User: Which surface of the target does this antibody Fv cover? The target is a bacterial DUF1858 domain-containing protein, possibly just one domain of it.

Target sequence: MITKDMTVGQVLRSYPQTVQTFLELGMHCLGCPSSTMESIEGAALTHGKKPDELVEKLNKVIAAN

Starting Fv: VH: EVQLVESGGGLVQPGGSLRLSCAASGFTFSSFFMNWVRQAPGKGLEWVGEIRTKQFSYTTHYAESVKGRFTISRDDSKNSLYLQMNSLKTEDTAVYYCARDNVLTPDAEPEEEQSGPWGQGTTVTVSS VL: DIVMTQTPLSLSVTPGQPASISCKSSQSLPSWPLDMFLNWVLQKPGQSPQRLIYEASNRASGVPDRFSGSGSGTDFTLKISRVEAEDVGVYYCMQEFGHVTFGQGTKLEIK

The predicted pose of the binder on its target:
Amino acid sequence: MITKDMTVGQVLRSYPQTVQTFLELGMHCLGCPSSTMESIEGAALTHGKKPDELVEKLNKVIAAN
Amino acid sequence: EVQLVESGGGLVQPGGSLRLSCAASGFTFSSFFMNWVRQAPGKGLEWVGEIRTKQFSYTTHYAESVKGRFTISRDDSKNSLYLQMNSLKTEDTAVYYCARDNVLTPDAEPEEEQSGPWGQGTTVTVSS
Amino acid sequence: DIVMTQTPLSLSVTPGQPASISCKSSQSLPSWPLDMFLNWVLQKPGQSPQRLIYEASNRASGVPDRFSGSGSGTDFTLKISRVEAEDVGVYYCMQEFGHVTFGQGTKLEIK
């Protein structure tokens, strides 16, 4: 179960299937302040998304496997 | 000061068992994934396996060459990492390092964020 | 698994001259986020490995500025602007996306 206080880096390393979800969030765009040290909550807020919504999406992705 | 100290290496016969330990200090051990890495004499570095944190249910992953024979565990209350090696083969002869994951956590100190420590290693020799 | 391929595997350099080491990853995942998990590690003779570069381009604490990392996607480079005698050892690229894998190593020697 992914929680909002986990880091992007640890989630990506633990659940490689989440890469596409982070790409859709905009983690690869120029000027984005996101990094592997950022929490899921912080990444969501930085990209103008709701943290609970991102967490739900990530957990849905890992549950499909 | 961040330190990792491996112990438990030695000489063992093929088919034998050995348990390695790694004592960690100077950082929040429970916040980091931990790895075992080995280096056979005159060879490059080879990843052996990993153990994740309590937040990730302590899941483990292993290189194919050791899967089913080696077991990684940790005790966060003792800041300790372990490698149980069973059914040892001569090709397991190596220096074994414990290594902290280089992927940083939100609660890591800035100094910890810039450097991932490696221990000095402990030597395992599997020979008849 | 992500396979890391280094070139060259051996390098002999006159002191004061530059050196360059290439590392290529397999295409098992999008080029991002591999650069966030790309490290360079040096093992000096008789010593444990030490990290030189993290996140492809960031120098670890205490690493001289003559060392630089660059690259993204699947192609990464470590450069030493002026090689010194203390730089002798084996250089590994190392990725931590998923589980750790290492390049084969590049042995740097002084000519």

Reply: It covers a largely helical patch running from target G9 to L23, together with loop residues including D5 to T7, M27, T36 and M37. The heavy chain lies mostly over target M6, Q10, R13 and S14, and the light chain over the hydrophobic area around L12 and V19. Numbering is sequential along each chain and follows no antibody scheme. All structures and outcomes here come from computation, not laboratory measurement.

Each design is compared with the template, the best design so far, which at first is the starting Fv.

User: What does heavy L104F do in CDR-H3?

Reply: It is predicted to be tolerated, with no clear gain, so the template stays. Leucine rests against target M37. Phenylalanine keeps that contact and adds a hydrogen bond from its backbone to target T7. Either hydrophobic side chain seems an acceptable neighbour for the flexible methionine.

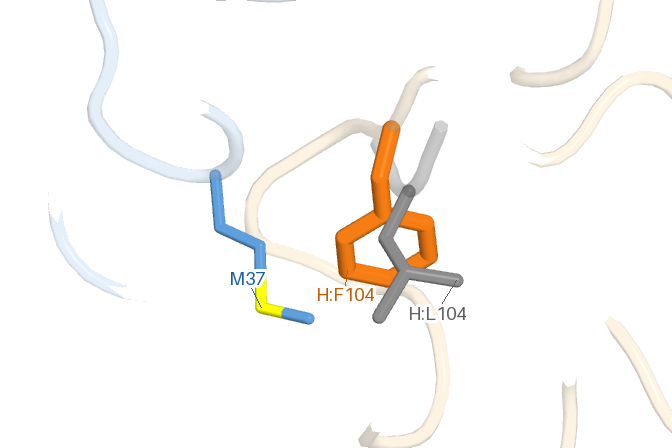
Heavy L104F beside target M37, with the old side chain in gray, the new one in orange and the target in blue. The close-ups each come from a single predicted structure, whose polar contacts are dashed; a bond that most other predictions lack is treated as absent in the text.

User: And heavy D101K, in the same loop?

Reply: This change is predicted to impair binding and is dropped. The aspartate lies against target R13 and forms a salt bridge with it. With lysine, the complex cannot be modelled reliably, so its contacts are unknown. Replacing a negative charge with a positive one beside an arginine is a likely cause.

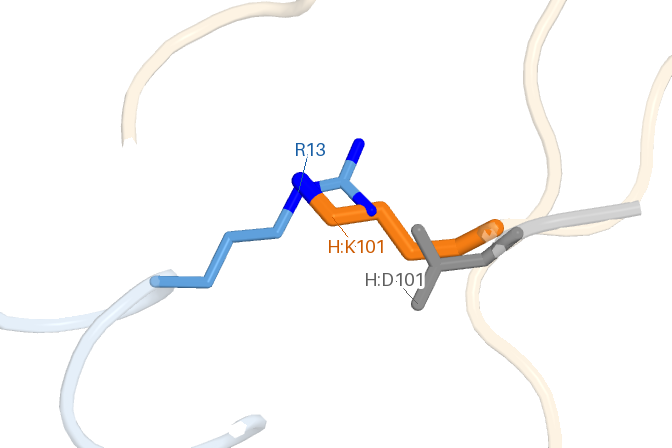
Heavy D101K, laid onto the template's pose, near target R13.

User: How does heavy F33H fare in CDR-H1?

Reply: It is predicted to be damaging, and phenylalanine stays. That ring sits against target Q10 and R13, offering a flat, nonpolar face to their long side chains. The histidine design has no dependable placement, but a smaller, more polar ring may provide that surface less well.

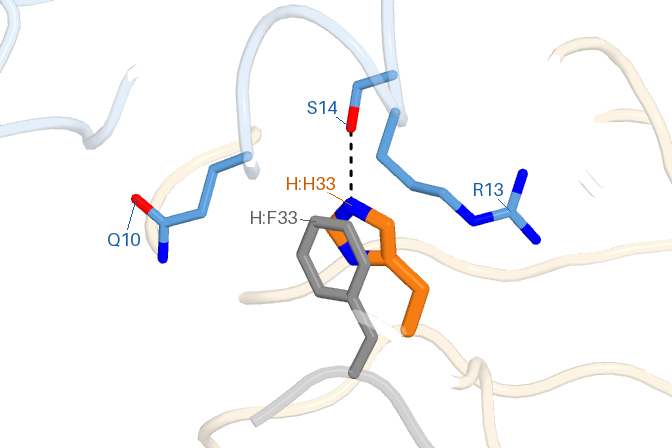
Heavy F33H with target Q10, R13 and S14.

User: What about heavy F56Y in CDR-H2?

Reply: Tyrosine is predicted to impair binding and is not kept. Heavy F56 nestles among target M6, Q10, S14 and Y15. The change adds only a hydroxyl, which might lack room or a hydrogen-bond partner there, though the new arrangement is too uncertain to tell.

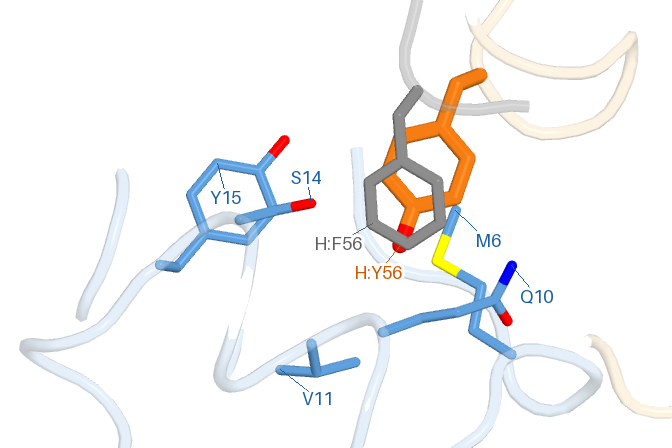
Heavy F56Y among target M6, Q10, V11, S14 and Y15.

User: And heavy F56N?

Reply: This design is also predicted to be damaging, leaving the template as it is. It yields no trustworthy arrangement, but a short, polar amide is unlikely to replace a ring that reaches from target M6 to Y15. Together, the two changes suggest a site suited to a nonpolar ring of phenylalanine's size.

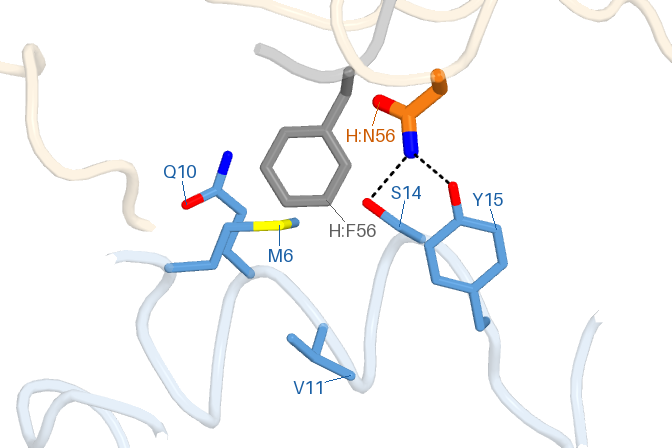
Heavy F56N among target M6, Q10, V11, S14 and Y15.

User: What happens with heavy D101Y?

Reply: The prediction is impaired binding, so aspartate remains. Tyrosine cannot form the salt bridge to target R13, and where it would sit is unresolved. Since both a neutral and a positive replacement fare worse, losing the negative charge is a plausible shared cause, although both are also bulkier than aspartate.

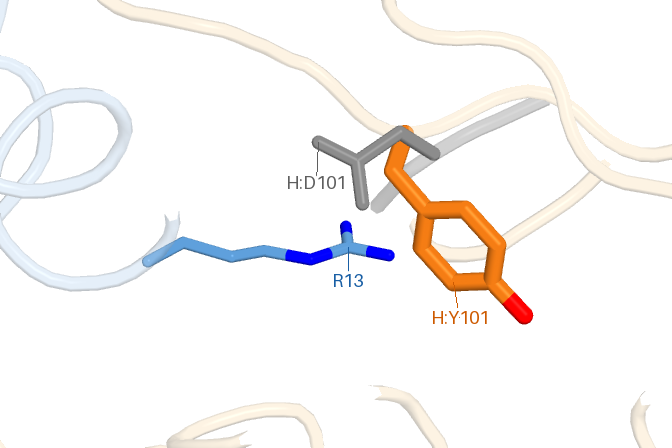
Heavy D101Y, laid onto the template's pose, near target R13.

User: On the light chain, what does P33L do in CDR-L1?

Reply: It is predicted to be tolerated but is not carried forward. Leucine touches target L12 and V19 just as proline does, so this hydrophobic spot appears to accept either. Elsewhere, heavy V103 meets target Q10, heavy P106 meets target D5, and the heavy L104 backbone hydrogen-bonds to target T7, without a net benefit.

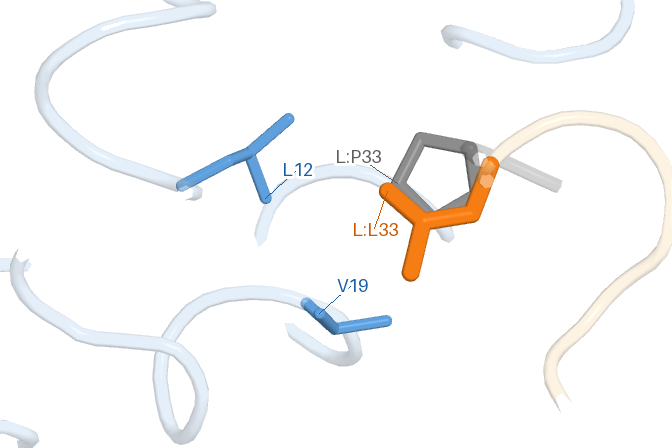
Light P33L beside target L12 and V19.

User: How about light F97M in CDR-L3?

Reply: This change is predicted to improve binding, and the design becomes the template. Phenylalanine contacts target P16 and V19, whereas methionine contacts only P16 here, and heavy V103 gains a contact with target Q10. A slimmer, flexible side chain may settle more easily against the helix, but the contacts alone do not explain the gain.

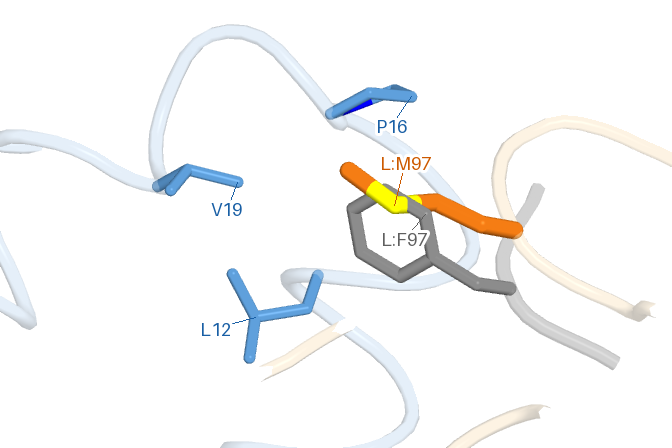
Light F97M with target L12, P16 and V19.

User: What does heavy L104G do?

Reply: Glycine is predicted to be advantageous and joins light F97M in the template. The leucine's contact with target M37 disappears, and the glycine backbone hydrogen-bonds to target T7. Light W32 also reaches target L30, while heavy V103 loses target Q10. Phenylalanine at heavy 104 makes the same hydrogen bond without benefit, so the gain may owe more to glycine's small size or backbone freedom.

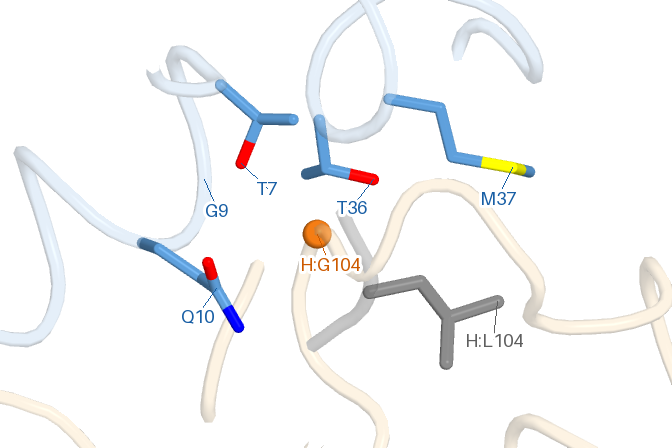
Heavy L104G with target T7, G9, Q10, T36 and M37.

User: And light D35L in CDR-L1?

Reply: It is predicted to be damaging and is set aside. Neither residue holds a consistent contact with the target, so the interface offers no direct explanation. The aspartate might help shape the loop or simply suit a position exposed to water.

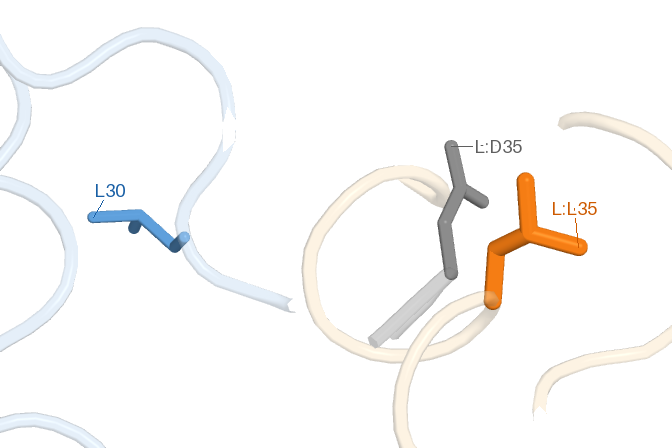
Light D35L shown with target L30.

User: What comes of light M97L?

Reply: The change is predicted to be neutral, and methionine stays. Leucine keeps the contact with target P16 and adds L12. Heavy N35 gains a hydrogen bond to target R13, heavy V103 touches target T36, and light W32 touches target F22. These additions bring no clear advantage, which suggests that either nonaromatic hydrophobic side chain serves here.

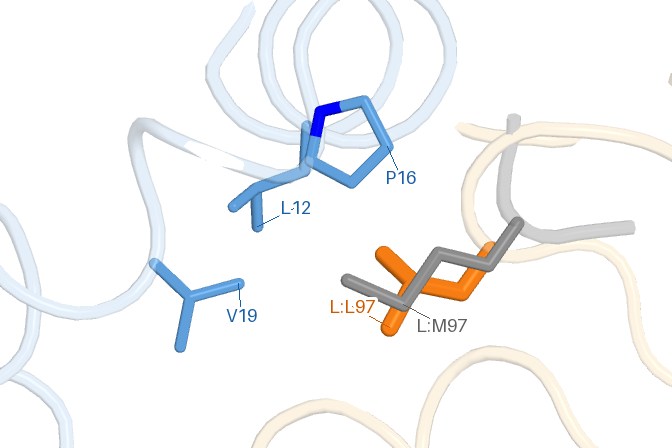
Light M97L with target L12, P16 and V19.

User: How does light F37N fare in CDR-L1?

Reply: Asparagine is predicted to impair binding, so the template is unchanged. Phenylalanine presses against target L12 and R13, while asparagine makes no lasting contact, and light W32 also loses target L23. The small polar side chain probably cannot cover the leucine and the hydrocarbon stem of the arginine.

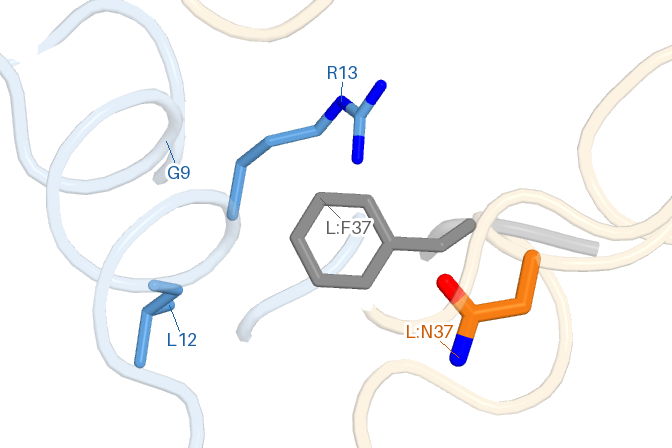
Light F37N with target G9, L12 and R13.

User: What about heavy Q55I in CDR-H2?

Reply: It is predicted to be tolerated, though the template keeps glutamine. Glutamine hydrogen-bonds to target D5 and leans on target M6, and isoleucine retains only the M6 contact. Either the hydrogen bond contributes little, or a more hydrophobic neighbour for the methionine makes up for it.

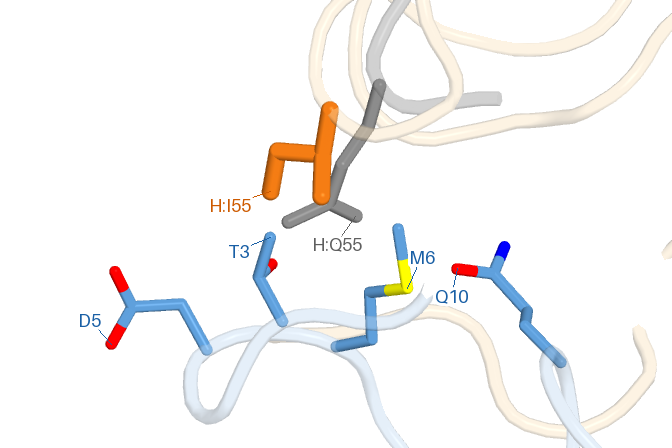
Heavy Q55I with target T3, D5, M6 and Q10.

User: And heavy T105G in CDR-H3?

Reply: Binding is predicted to improve, making this design the new template. Threonine only grazes target Q10 and M37. Glycine forms a backbone hydrogen bond to target Q10, and heavy V103 regains its contact with that residue. Removing a branched side chain plausibly lets the main chain turn toward the helix.

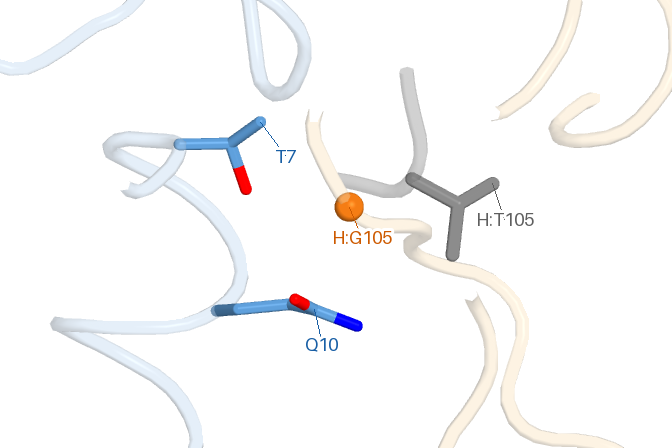
Heavy T105G beside target T7 and Q10.

User: What does heavy Q55D do?

Reply: Aspartate is predicted to be damaging and is not adopted. The hydrogen bond to target D5 goes, and the contact with target M6 becomes marginal. Light W32 loses target M27 and H28, although heavy P110 picks up target M37. Isoleucine gives up the same hydrogen bond without penalty, so the likelier causes are poorer packing and a negative charge near target D5.

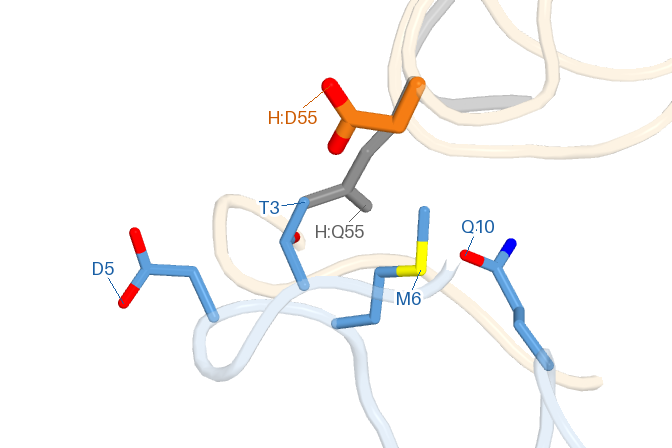
Heavy Q55D with target T3, D5, M6 and Q10.

User: How about light E96H in CDR-L3?

Reply: Predicted binding is about the same, and glutamate stays. Its hydrogen bond to target R13 uses the backbone, and histidine only brushes that arginine. Meanwhile, heavy D101 settles against target R13 and the heavy V103 backbone hydrogen-bonds to target Q10, perhaps compensating. The charge at light 96 appears dispensable.

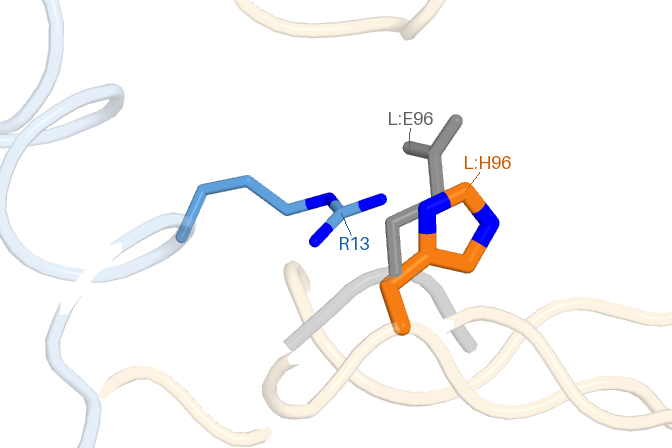
Light E96H beside target R13.

User: What happens with heavy F33W?

Reply: It is predicted to impair binding severely and is discarded. Tryptophan keeps the contacts with target Q10 and R13 and extends to S14, but heavy R52 and F56 both lose their hold on that serine. Light E96 gains a salt bridge to target R13, heavy R52 no longer brings its like charge close to that arginine, and heavy P110 meets target M37, yet none of this offsets the loss. The larger ring probably displaces its CDR-H2 neighbours. With histidine also unfavorable, the site seems selective for both size and polarity.

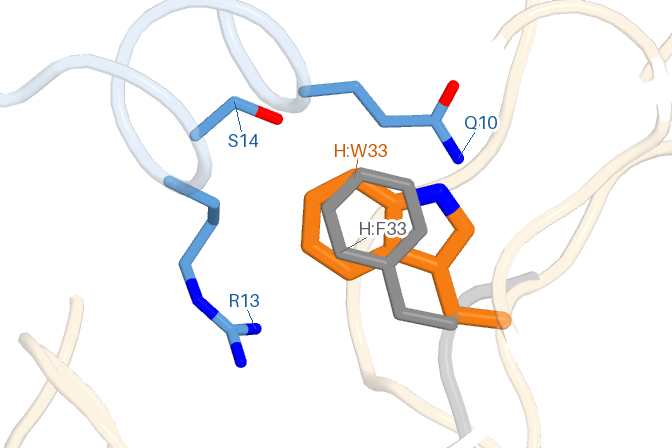
Heavy F33W with target Q10, R13 and S14.

User: And light F37P?

Reply: This design is predicted to be highly damaging, so phenylalanine remains. In the current template the ring covers target G9, L12 and R13, while proline has no stable contact. Light W32 loses target L23 and M27, and light P33 shifts from target V19 to H28. New contacts from heavy V103 to target Q10 and heavy P110 to target M37 do not make up for it. Like asparagine, proline removes the aromatic surface, and its constrained backbone may also distort CDR-L1.

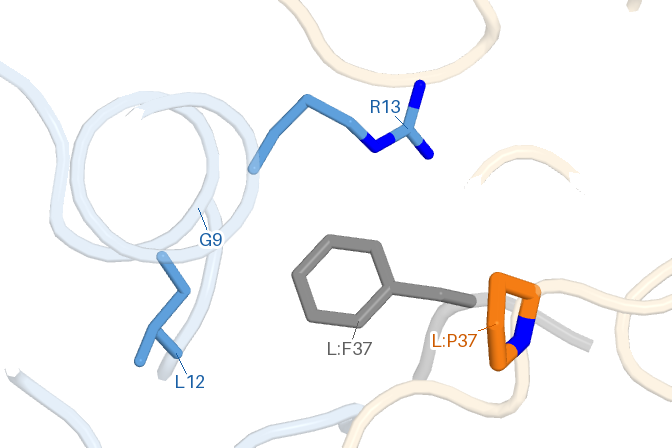
Light F37P with target G9, L12 and R13.

User: Which design is best overall?

Reply: It is the one carrying light F97M + heavy L104G + heavy T105G. It is predicted to bind far better than the starting Fv, and its interface is modelled with confidence.

Final Fv: VH: EVQLVESGGGLVQPGGSLRLSCAASGFTFSSFFMNWVRQAPGKGLEWVGEIRTKQFSYTTHYAESVKGRFTISRDDSKNSLYLQMNSLKTEDTAVYYCARDNVGGPDAEPEEEQSGPWGQGTTVTVSS VL: DIVMTQTPLSLSVTPGQPASISCKSSQSLPSWPLDMFLNWVLQKPGQSPQRLIYEASNRASGVPDRFSGSGSGTDFTLKISRVEAEDVGVYYCMQEMGHVTFGQGTKLEIK

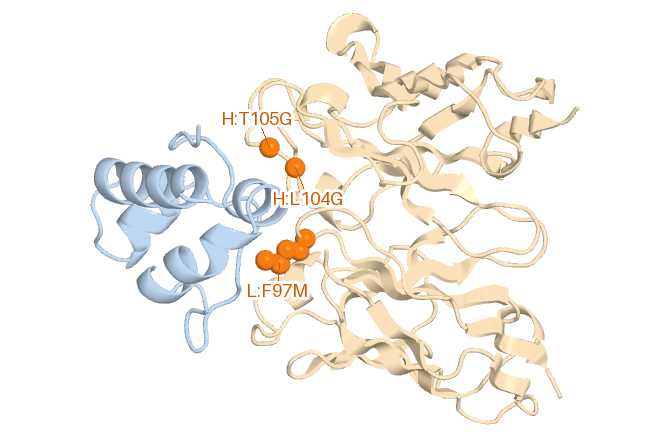
The whole final complex, with the target in pale blue, the binder in pale orange and the side chains that differ from the start as orange spheres.

User: What does this target want from a binder?

Reply: The predictions favor an acidic and aromatic setting for target R13. Heavy D101 and E50 supply salt bridges, though only D101 is probed by changes, while heavy F33 and light F37 lie against the arginine. Heavy F56 covers the neighbouring site between target M6 and Y15. Phenylalanine beats every alternative tried at these three aromatic positions.

Near target T7 and Q10, the predictions favor glycine at heavy 104 and 105, where the backbone makes the hydrogen bonds. Over target L12, P16 and V19, they favor hydrophobic residues: methionine or leucine at light 97 and proline or leucine at light 33, alongside the unvaried light W32. Heavy 55 accepts glutamine or isoleucine against target M6, and light 96 accepts glutamate or histidine.

They argue against losing the aspartate at heavy 101 or light 35, placing an aspartate near target D5, enlarging the ring or adding polarity at heavy 33 or 56, and putting a small polar residue or proline at light 37.